# Substitutions in a minibinder against a DUF4142 protein

The target was a DUF4142 domain-containing protein from an unclassified Dysgonomonas.

Target sequence: MKNFLTILSCVILFSCNSQNKVNPEESLTLAYSSALQEQVTLSNKIQQAIAKGDFASFKSDVDTASVRLDRELSKINDLSVPAELNNYKSSAQEAITAFKNMTEIGNQFTQLTVNSTEQEYNDLITSFNELTSSKIPEAIEKVNGQKEKLIK

Starting minibinder: MSFETFIIDMENMSYEERLEEKDKIVNDIEEELKATPKEERAELIAEYKKELDEDRDAVYDILMQNSSLRFIMVLLSAALEELEKKYVN

Co-folded model of the target and the binder:
């Protein structure tokens, strides 16, 4: 297996010789910002669907948002950070988890049927409004607070 | 059939009257699907879905101001999906 050993050696040497340092604060900020933008996009789509009373073809929008939020959360989860970034990383993880609750509420809207009650619908509206008016803004504020501590 | 006229008429109805009118419309669409050859049903239901979407846009301001009417629109959309599953492959 002459080529296998050569390939393995090249991988080892290439890894050692390619010492590009990732800026972990920058990587956290980019992944968080992408997730925040996805949350804004999904929130706007849900508001438009509520205004029209139409969730029948909304599932692909929810599924796309869920995949994108999972991707950004995975990037943050896999990022090794110095100790001074632990609270920033943790707050970003909590915020993206809160953003994923938007996808769960969106999915529940897509599950409404002809047998659904107005109370079930109003309960979803209430849950969406609580998420957008308090839970998500609170999570964003925690991230902003942790980032501000790094600048100081 | 115009969903726009239905939506405007429903603005002056009670909730129970709106449900009755929604049921009449759904029943009329169901009877039309049954009377339509199977190979033509997919186009018919797609046409109803397109018309419903266009008519929602035409009366957007009414729907924005009336959450109970928006819920009737949700039920109507769900009914079209169920009719598609039942009568179209």
């Amino acid at each position: 297996m002459k080529n296998f050993l050569t390939i393995l050696s090249c991988v080892i040497l290439f890894s050692c010789n390619s010492q590009n340092k990732v800026n972990p604060e920058e990587s956290l900020t980019l992944a968080y910002s992408s997730a925040l933008q996805e949350q804004v996009t999904l929130s706007n789509k849900i508001q438009q669907a509520i205004a029209k009373g139409d969730f029948a073809s909304f599932k692909s929008d929810v599924d796309t948002a869920s995949v994108r939020l999972d991707r950004e959360l995975s990037k943050i989860n896999d990022l090794s950070v110095p100790a001074e970034l632990n609270n920033y990383k943790s707050s970003a993880q909590e915020a993206i988890t809160a953003f994923k609750n938007m996808t769960e509420i969106g999915n529940q809207f897509t599950q409404l049927t002809v047998n659904s009650t107005e109370q079930e619908y109003n309960d979803l509206i209430t849950s969406f409004n609580e998420l957008t008016s308090s839970k998500i803004p609170e999570a964003i504020e925690k991230v902003n607070g942790q980032k501000e501590k790094l600048i100081k | 059939m115009s969903f726009e006229t239905f939506i405007i008429d429903m603005e002056n109805m009670s909730y129970e009257e709106r449900l009755e009118e929604k049921d009449k419309i759904v029943n009329d669409i169901e009877e039309e699907l049954k009377a339509t050859p199977k190979e033509e049903r997919a186009e018919l239901i797609a046409e109803y879905k397109k018309e419903l979407d266009e008519d929602r846009d035409a009366v957007y301001d009414i729907l924005m101001q009336n959450s109970s009417l928006r819920f009737i629109m949700v039920l109507l959309s769900a009914a079209l999906e169920e009719l598609e599953k039942k009568y179209v492959n």

All structures and binding outcomes here were predicted by computation, and none was measured in an experiment.

Mutant 1. The starting binder, as first template, received Ser68 to Asn, Arg70 to Trp and Glu82 to Pro. Ser68 had hydrogen-bonded to target Glu118, Arg70 to the backbone of target Ile50, and Glu82 had touched target Val114. The predicted complex appeared far less stable, with no reliable binding arrangement. Proline may have disrupted the helix, and tryptophan lacks arginine's flexible reach.

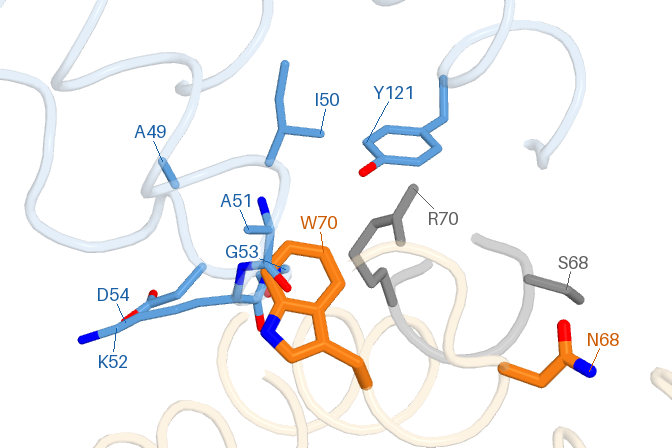
Arg70 to Trp and Ser68 to Asn, overlaid on the template's pose near target Ile50, Ala51 and Tyr121, with old side chains gray, new ones orange and target residues blue. Each close-up shows one of several predicted models, with close polar atoms joined by dashes; only those that persist from model to model count as bonds in the text.

Mutant 2. The substitutions were Lys49 to Glu, Ala58 to Glu, Val59 to Leu and Met64 to Ala. Only Met64 had steadily touched the target, at Ala51. The mutant was predicted to roughly match the template, which stayed. That contact vanished while binder Lys22 and Ala79 engaged target Val114, suggesting that Met64 was dispensable or its loss offset.

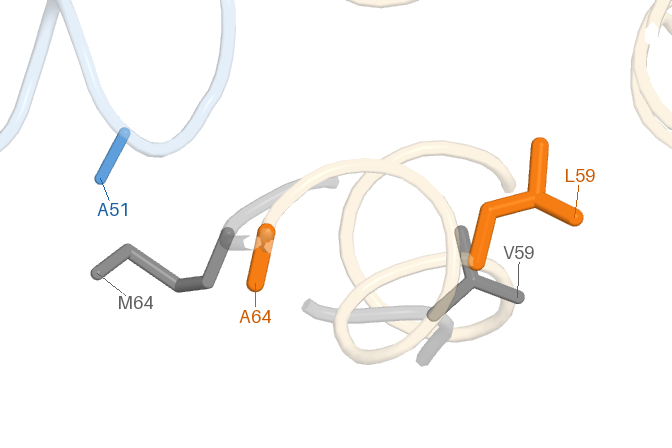
Met64 to Ala and Val59 to Leu, with target Ala51.

Mutant 3. This combined Asp57 to His, Leu63 to Trp, Phe71 to Val and Glu81 to Leu. Asp57 had formed a salt bridge with target Lys52, and Phe71 had rested against target Thr117, Glu118 and Tyr121. Modelled binding was far weaker, and the placement uncertain. Losing both a charge pair and a broad aromatic surface could explain this.

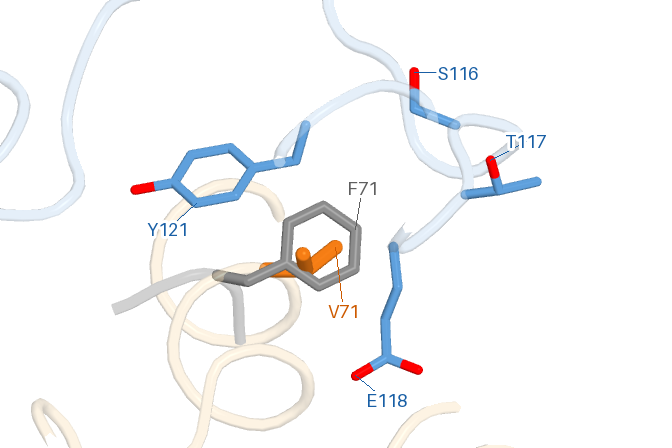
Phe71 to Val, with target Thr117, Glu118 and Tyr121.

Mutant 4. Tyr60 to Glu, Arg70 to Tyr, Val74 to Tyr and Ala79 to Glu came together. Tyr60 and Arg70 had flanked target Ala51, while Val74 had nestled against target Gly53, Phe55, Leu112 and Tyr121. The predicted interface was far worse, with no dependable pose. Tyrosine may have been too bulky at 74, where the two backbones had hydrogen-bonded.

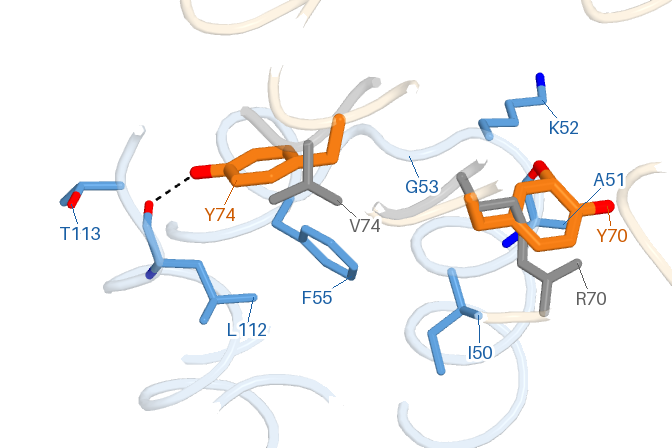
Val74 to Tyr and Arg70 to Tyr, with target Ile50, Gly53 and Phe55.

Mutant 5. The substitutions were Asp53 to Glu, Arg70 to Gln, Phe71 to Glu and Glu81 to Arg. Asp53 had lain near target Asp54, Phe71 against target Glu118, and Glu81 against target Ala56. The target was expected to be held far more weakly, in no clear orientation. Glu71 plausibly replaced aromatic packing with repulsion from target Glu118.

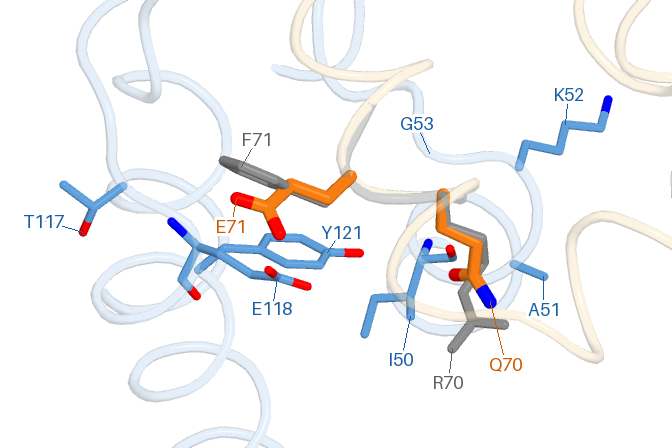
Phe71 to Glu and Arg70 to Gln, overlaid on the template's pose near target Ile50, Glu118 and Tyr121.

Mutant 6. Next came Ile45 to Met, Asp53 to Ser and Arg56 to Lys. Ile45 had made no lasting target contact, while Asp53 had faced the like charge of target Asp54, Arg56's salt-bridge partner. The prediction was enhanced binding, and this became the template. Lys56 kept the bridge and Ser53 grazed target Lys52. Relief of repulsion probably helped, although no substitution was tested alone.

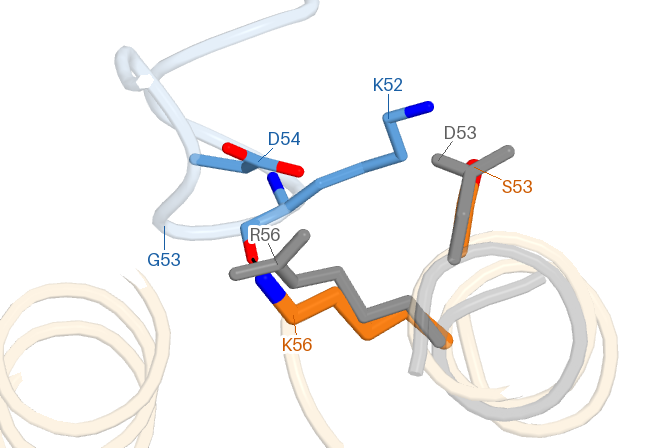
Arg56 to Lys and Asp53 to Ser, with target Lys52, Gly53 and Asp54.

Mutant 7. This carried Leu63 to Tyr, Ala78 to Gly, Glu81 to Phe and Glu82 to Asp. Leu63 had brushed target Ala51 and Lys52, and the others had touched target Thr113, Val114 or Ala56. The modelled complex appeared far less stable and could not be reliably positioned. Glycine and aspartate, both poor helix formers, may have loosened the fourth helix.

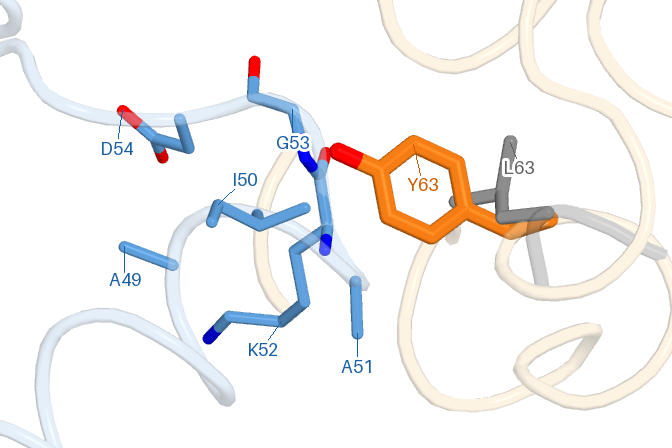
Leu63 to Tyr, overlaid on the template's pose near target Ala51 and Lys52.

Mutant 8. The substitutions were Tyr15 to Gln, Lys49 to Leu and Ala78 to Asn. Tyr15 had only skimmed target Glu118, Lys49 had no steady partner, and Ala78 had lain against target Thr113 and Val114. The mutant was predicted to outbind the template by a wide margin and replaced it. Gln15 hydrogen-bonded to target Glu118, and Asn78 to the backbones of target Phe109, Thr110 and Leu112. An amide suits the exposed backbone where a helix ends, so Asn78 was a plausible contributor, though its share was not isolated.

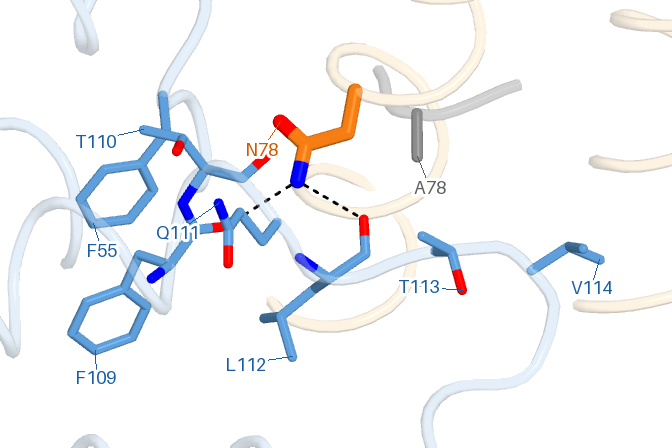
Ala78 to Asn, with target Phe109, Thr110 and Leu112.

Mutant 9. This combined Lys56 to Arg, Phe71 to Trp and Leu75 to Phe. Lys56 had paired with target Asp54, Phe71 had covered target Thr117, Glu118 and Tyr121, and Leu75 had met target Leu112 and Thr113. Predicted binding was far less strong. Arg56 and Trp71 kept those partners, but Phe75 shifted to target Val114. Binder Ser53 and Arg70 lost hydrogen bonds to target Lys52 and Ile50, respectively, suggesting that larger side chains disturbed the fit.

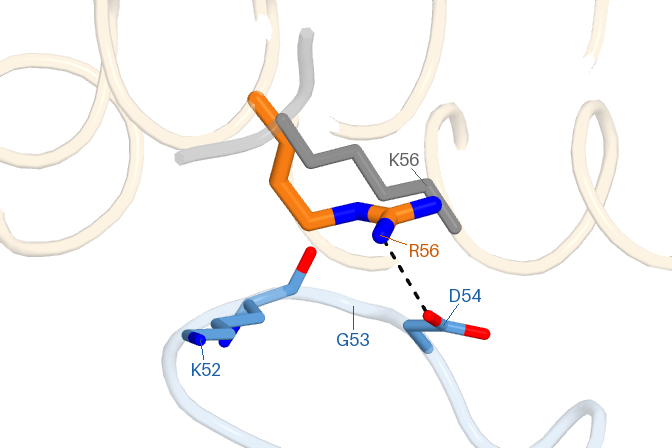
Lys56 to Arg, with target Lys52, Gly53 and Asp54.

Mutant 10. Asp23 to Arg, Tyr60 to Trp and Arg70 to Leu came together. Asp23 had grazed target Val114, Tyr60 had leaned on target Ala51 and Lys52, and Arg70 had bonded to target Ile50. The computed interface was far worse, and no trustworthy pose emerged. Leucine's side chain cannot donate that hydrogen bond, which may have contributed.

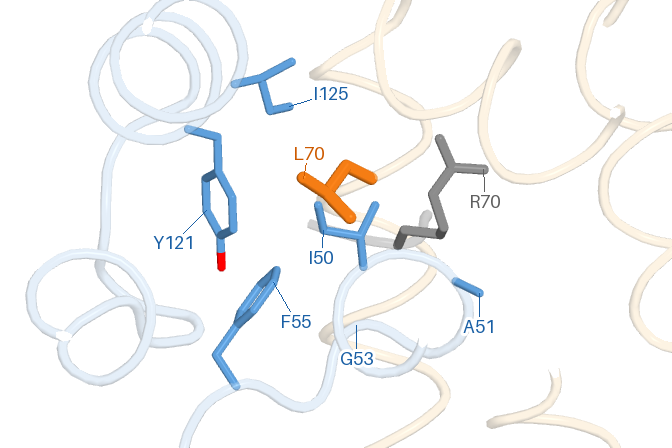
Arg70 to Leu, with target Ile50, Ala51 and Gly53.

Mutant 11. The substitutions were Leu49 to Glu, Lys56 to Arg and Val74 to Ile. Leu49 had no regular partner, Lys56 had bridged to target Asp54, and Val74 had touched target Gly53 and Phe55. The target was expected to be held far more weakly. Ile74 additionally reached target Tyr121 and the bridge survived, but binder Ser53 again lost its bonds to target Lys52. These modest shifts did not clearly explain so large a drop.

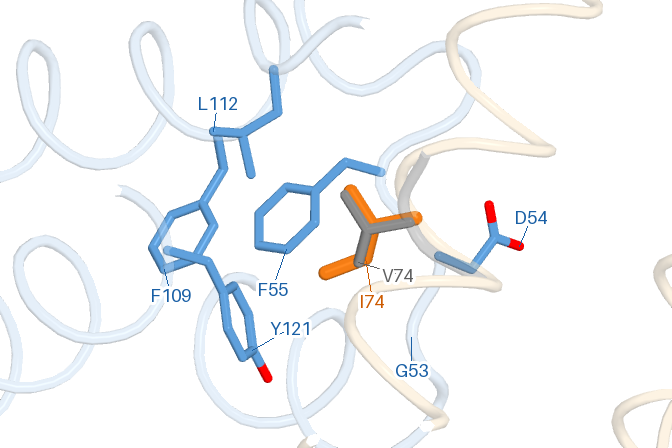
Val74 to Ile, with target Gly53, Phe55 and Tyr121.

Mutant 12. This carried Glu11 to Arg, Ser53 to Asp, Lys56 to Arg and Asn78 to Lys. Ser53 had bonded to target Lys52, Lys56 to target Gly53 and Asp54, and Asn78 to three target residues. The prediction was reduced binding. Asp53 once more faced target Asp54, and Lys78 kept a backbone bond only to target Thr110. Renewed repulsion and poorer hydrogen bonding were likely causes.

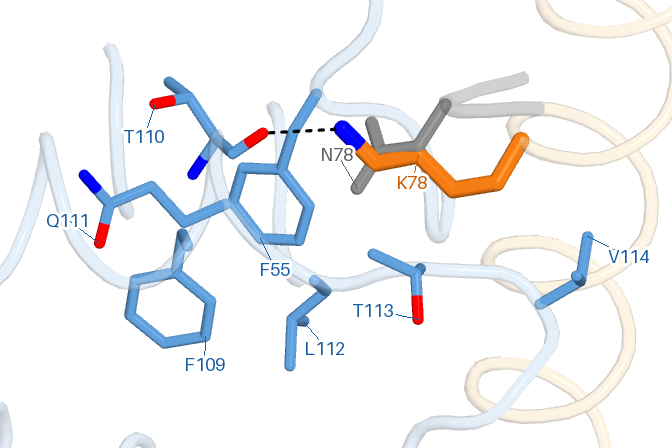
Asn78 to Lys, with target Thr110, Leu112 and Thr113.

Mutant 13. Next came Asp57 to Met, Leu63 to Gln and Met64 to Asp. Asp57 had paired with target Lys52, and the other two had lightly touched target Ala51. The predicted complex appeared far less stable, its arrangement unresolved. Methionine cannot form the salt bridge, and polar replacements may also have weakened the binder's own packing.

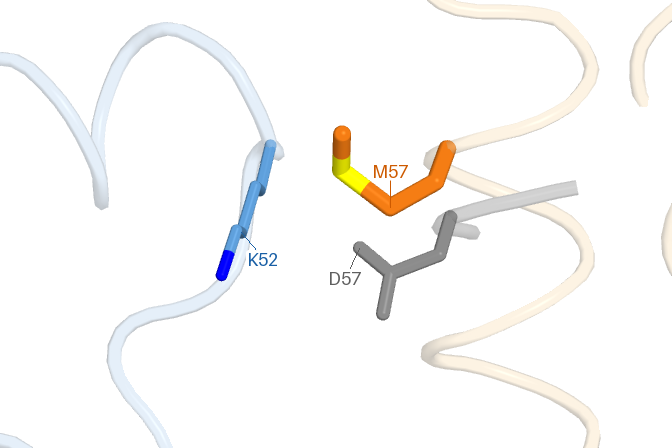
Asp57 to Met, with target Lys52.

Mutant 14. The substitutions were Asp57 to Pro, Phe71 to Leu and Leu75 to Ile. Their main target partners had been Lys52, the Thr117, Glu118 and Tyr121 patch, and Leu112 with Thr113, respectively. The mutant was predicted to underperform the template greatly, without a credible pose. Proline probably strained the third helix, compounding the loss of the charge pair and aromatic ring.

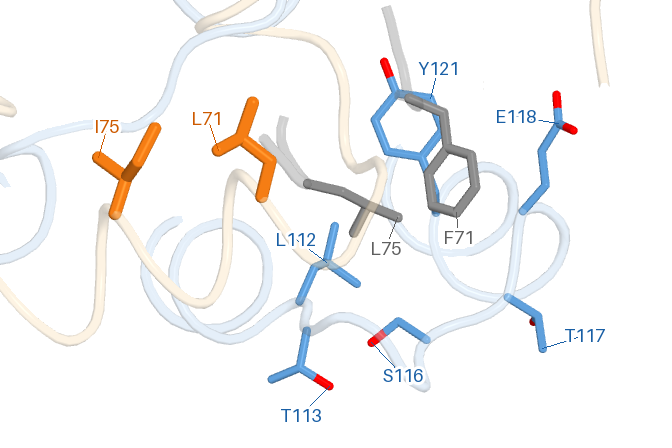
Phe71 to Leu and Leu75 to Ile, overlaid on the template's pose near target Leu112, Glu118 and Tyr121.

Mutant 15. This combined Lys56 to Ser, Arg70 to Glu and Met73 to Ala. All three had contacted target Gly53, with Lys56 also bridging to target Asp54. Modelled binding was far weaker, with no convincing placement. The substitutions may have stripped both packing and positive charge from around this acidic loop.

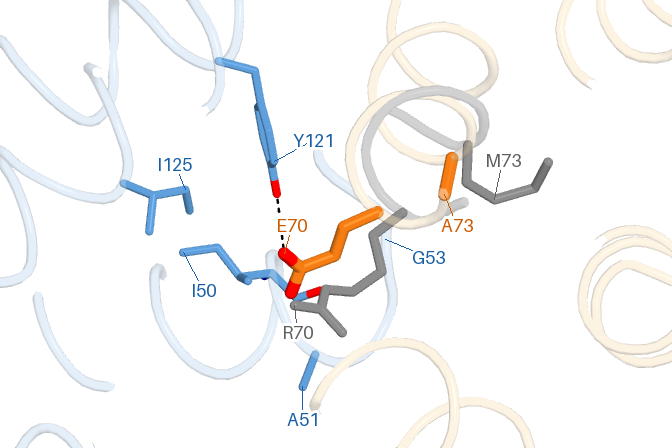
Arg70 to Glu and Met73 to Ala, with target Ile50, Ala51 and Gly53.

Mutant 16. The substitutions were Phe6 to Leu, Asn12 to Gly, Lys22 to Val and Asp23 to Asn. The first two had no steady target contact, and the others had skimmed target Val114. The predicted interface was better, and the mutant became the template. Val22 and Asn23 still only skimmed that residue, and binder Arg70 lost its contact with target Gly53, so the contacts left the gain unexplained.

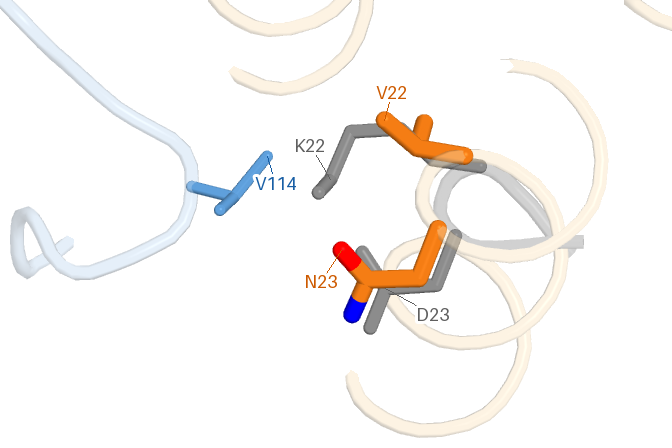
Lys22 to Val and Asp23 to Asn, with target Val114.

The best design was mutant 16, which also retained the substitutions of mutants 6 and 8. It was predicted to bind far better than the starting binder, with a confidently modelled interface.

Final minibinder: MSFETLIIDMEGMSQEERLEEVNKIVNDIEEELKATPKEERAELMAEYLKELSEDKDAVYDILMQNSSLRFIMVLLSNALEELEKKYVN

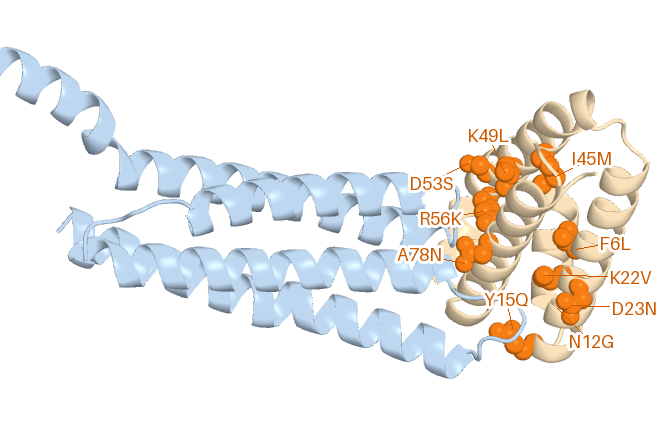
The final complex, with the target pale blue, the binder pale orange and side chains that differ from the start as orange spheres.

Because substitutions came in groups, the preferences at single positions remain inferences. Along the target stretch from Ile50 to Asp54, the predictions favored a small neutral serine at binder position 53, lysine at 56 for target Asp54, and aspartate at 57 for target Lys52. They also favored keeping binder Tyr60 against target Ala51, Arg70 bonded to the target Ile50 backbone, and Met73 and a compact Val74 against target Gly53.

Along the target stretch from Phe109 to Tyr121, they favored binder Phe71 on target Tyr121 and its neighbours, Leu75 on target Leu112 and Thr113, and Asn78 as a partner for exposed backbone. Binder Gln15 and Ser68 supplied neutral hydrogen-bond donors for target Glu118.

The predictions disfavored mutants with an acid at binder position 53 or 71, larger side chains at 74 or 75, proline within the contacting helices, or any tested replacement of Asp57, Arg70 or Phe71.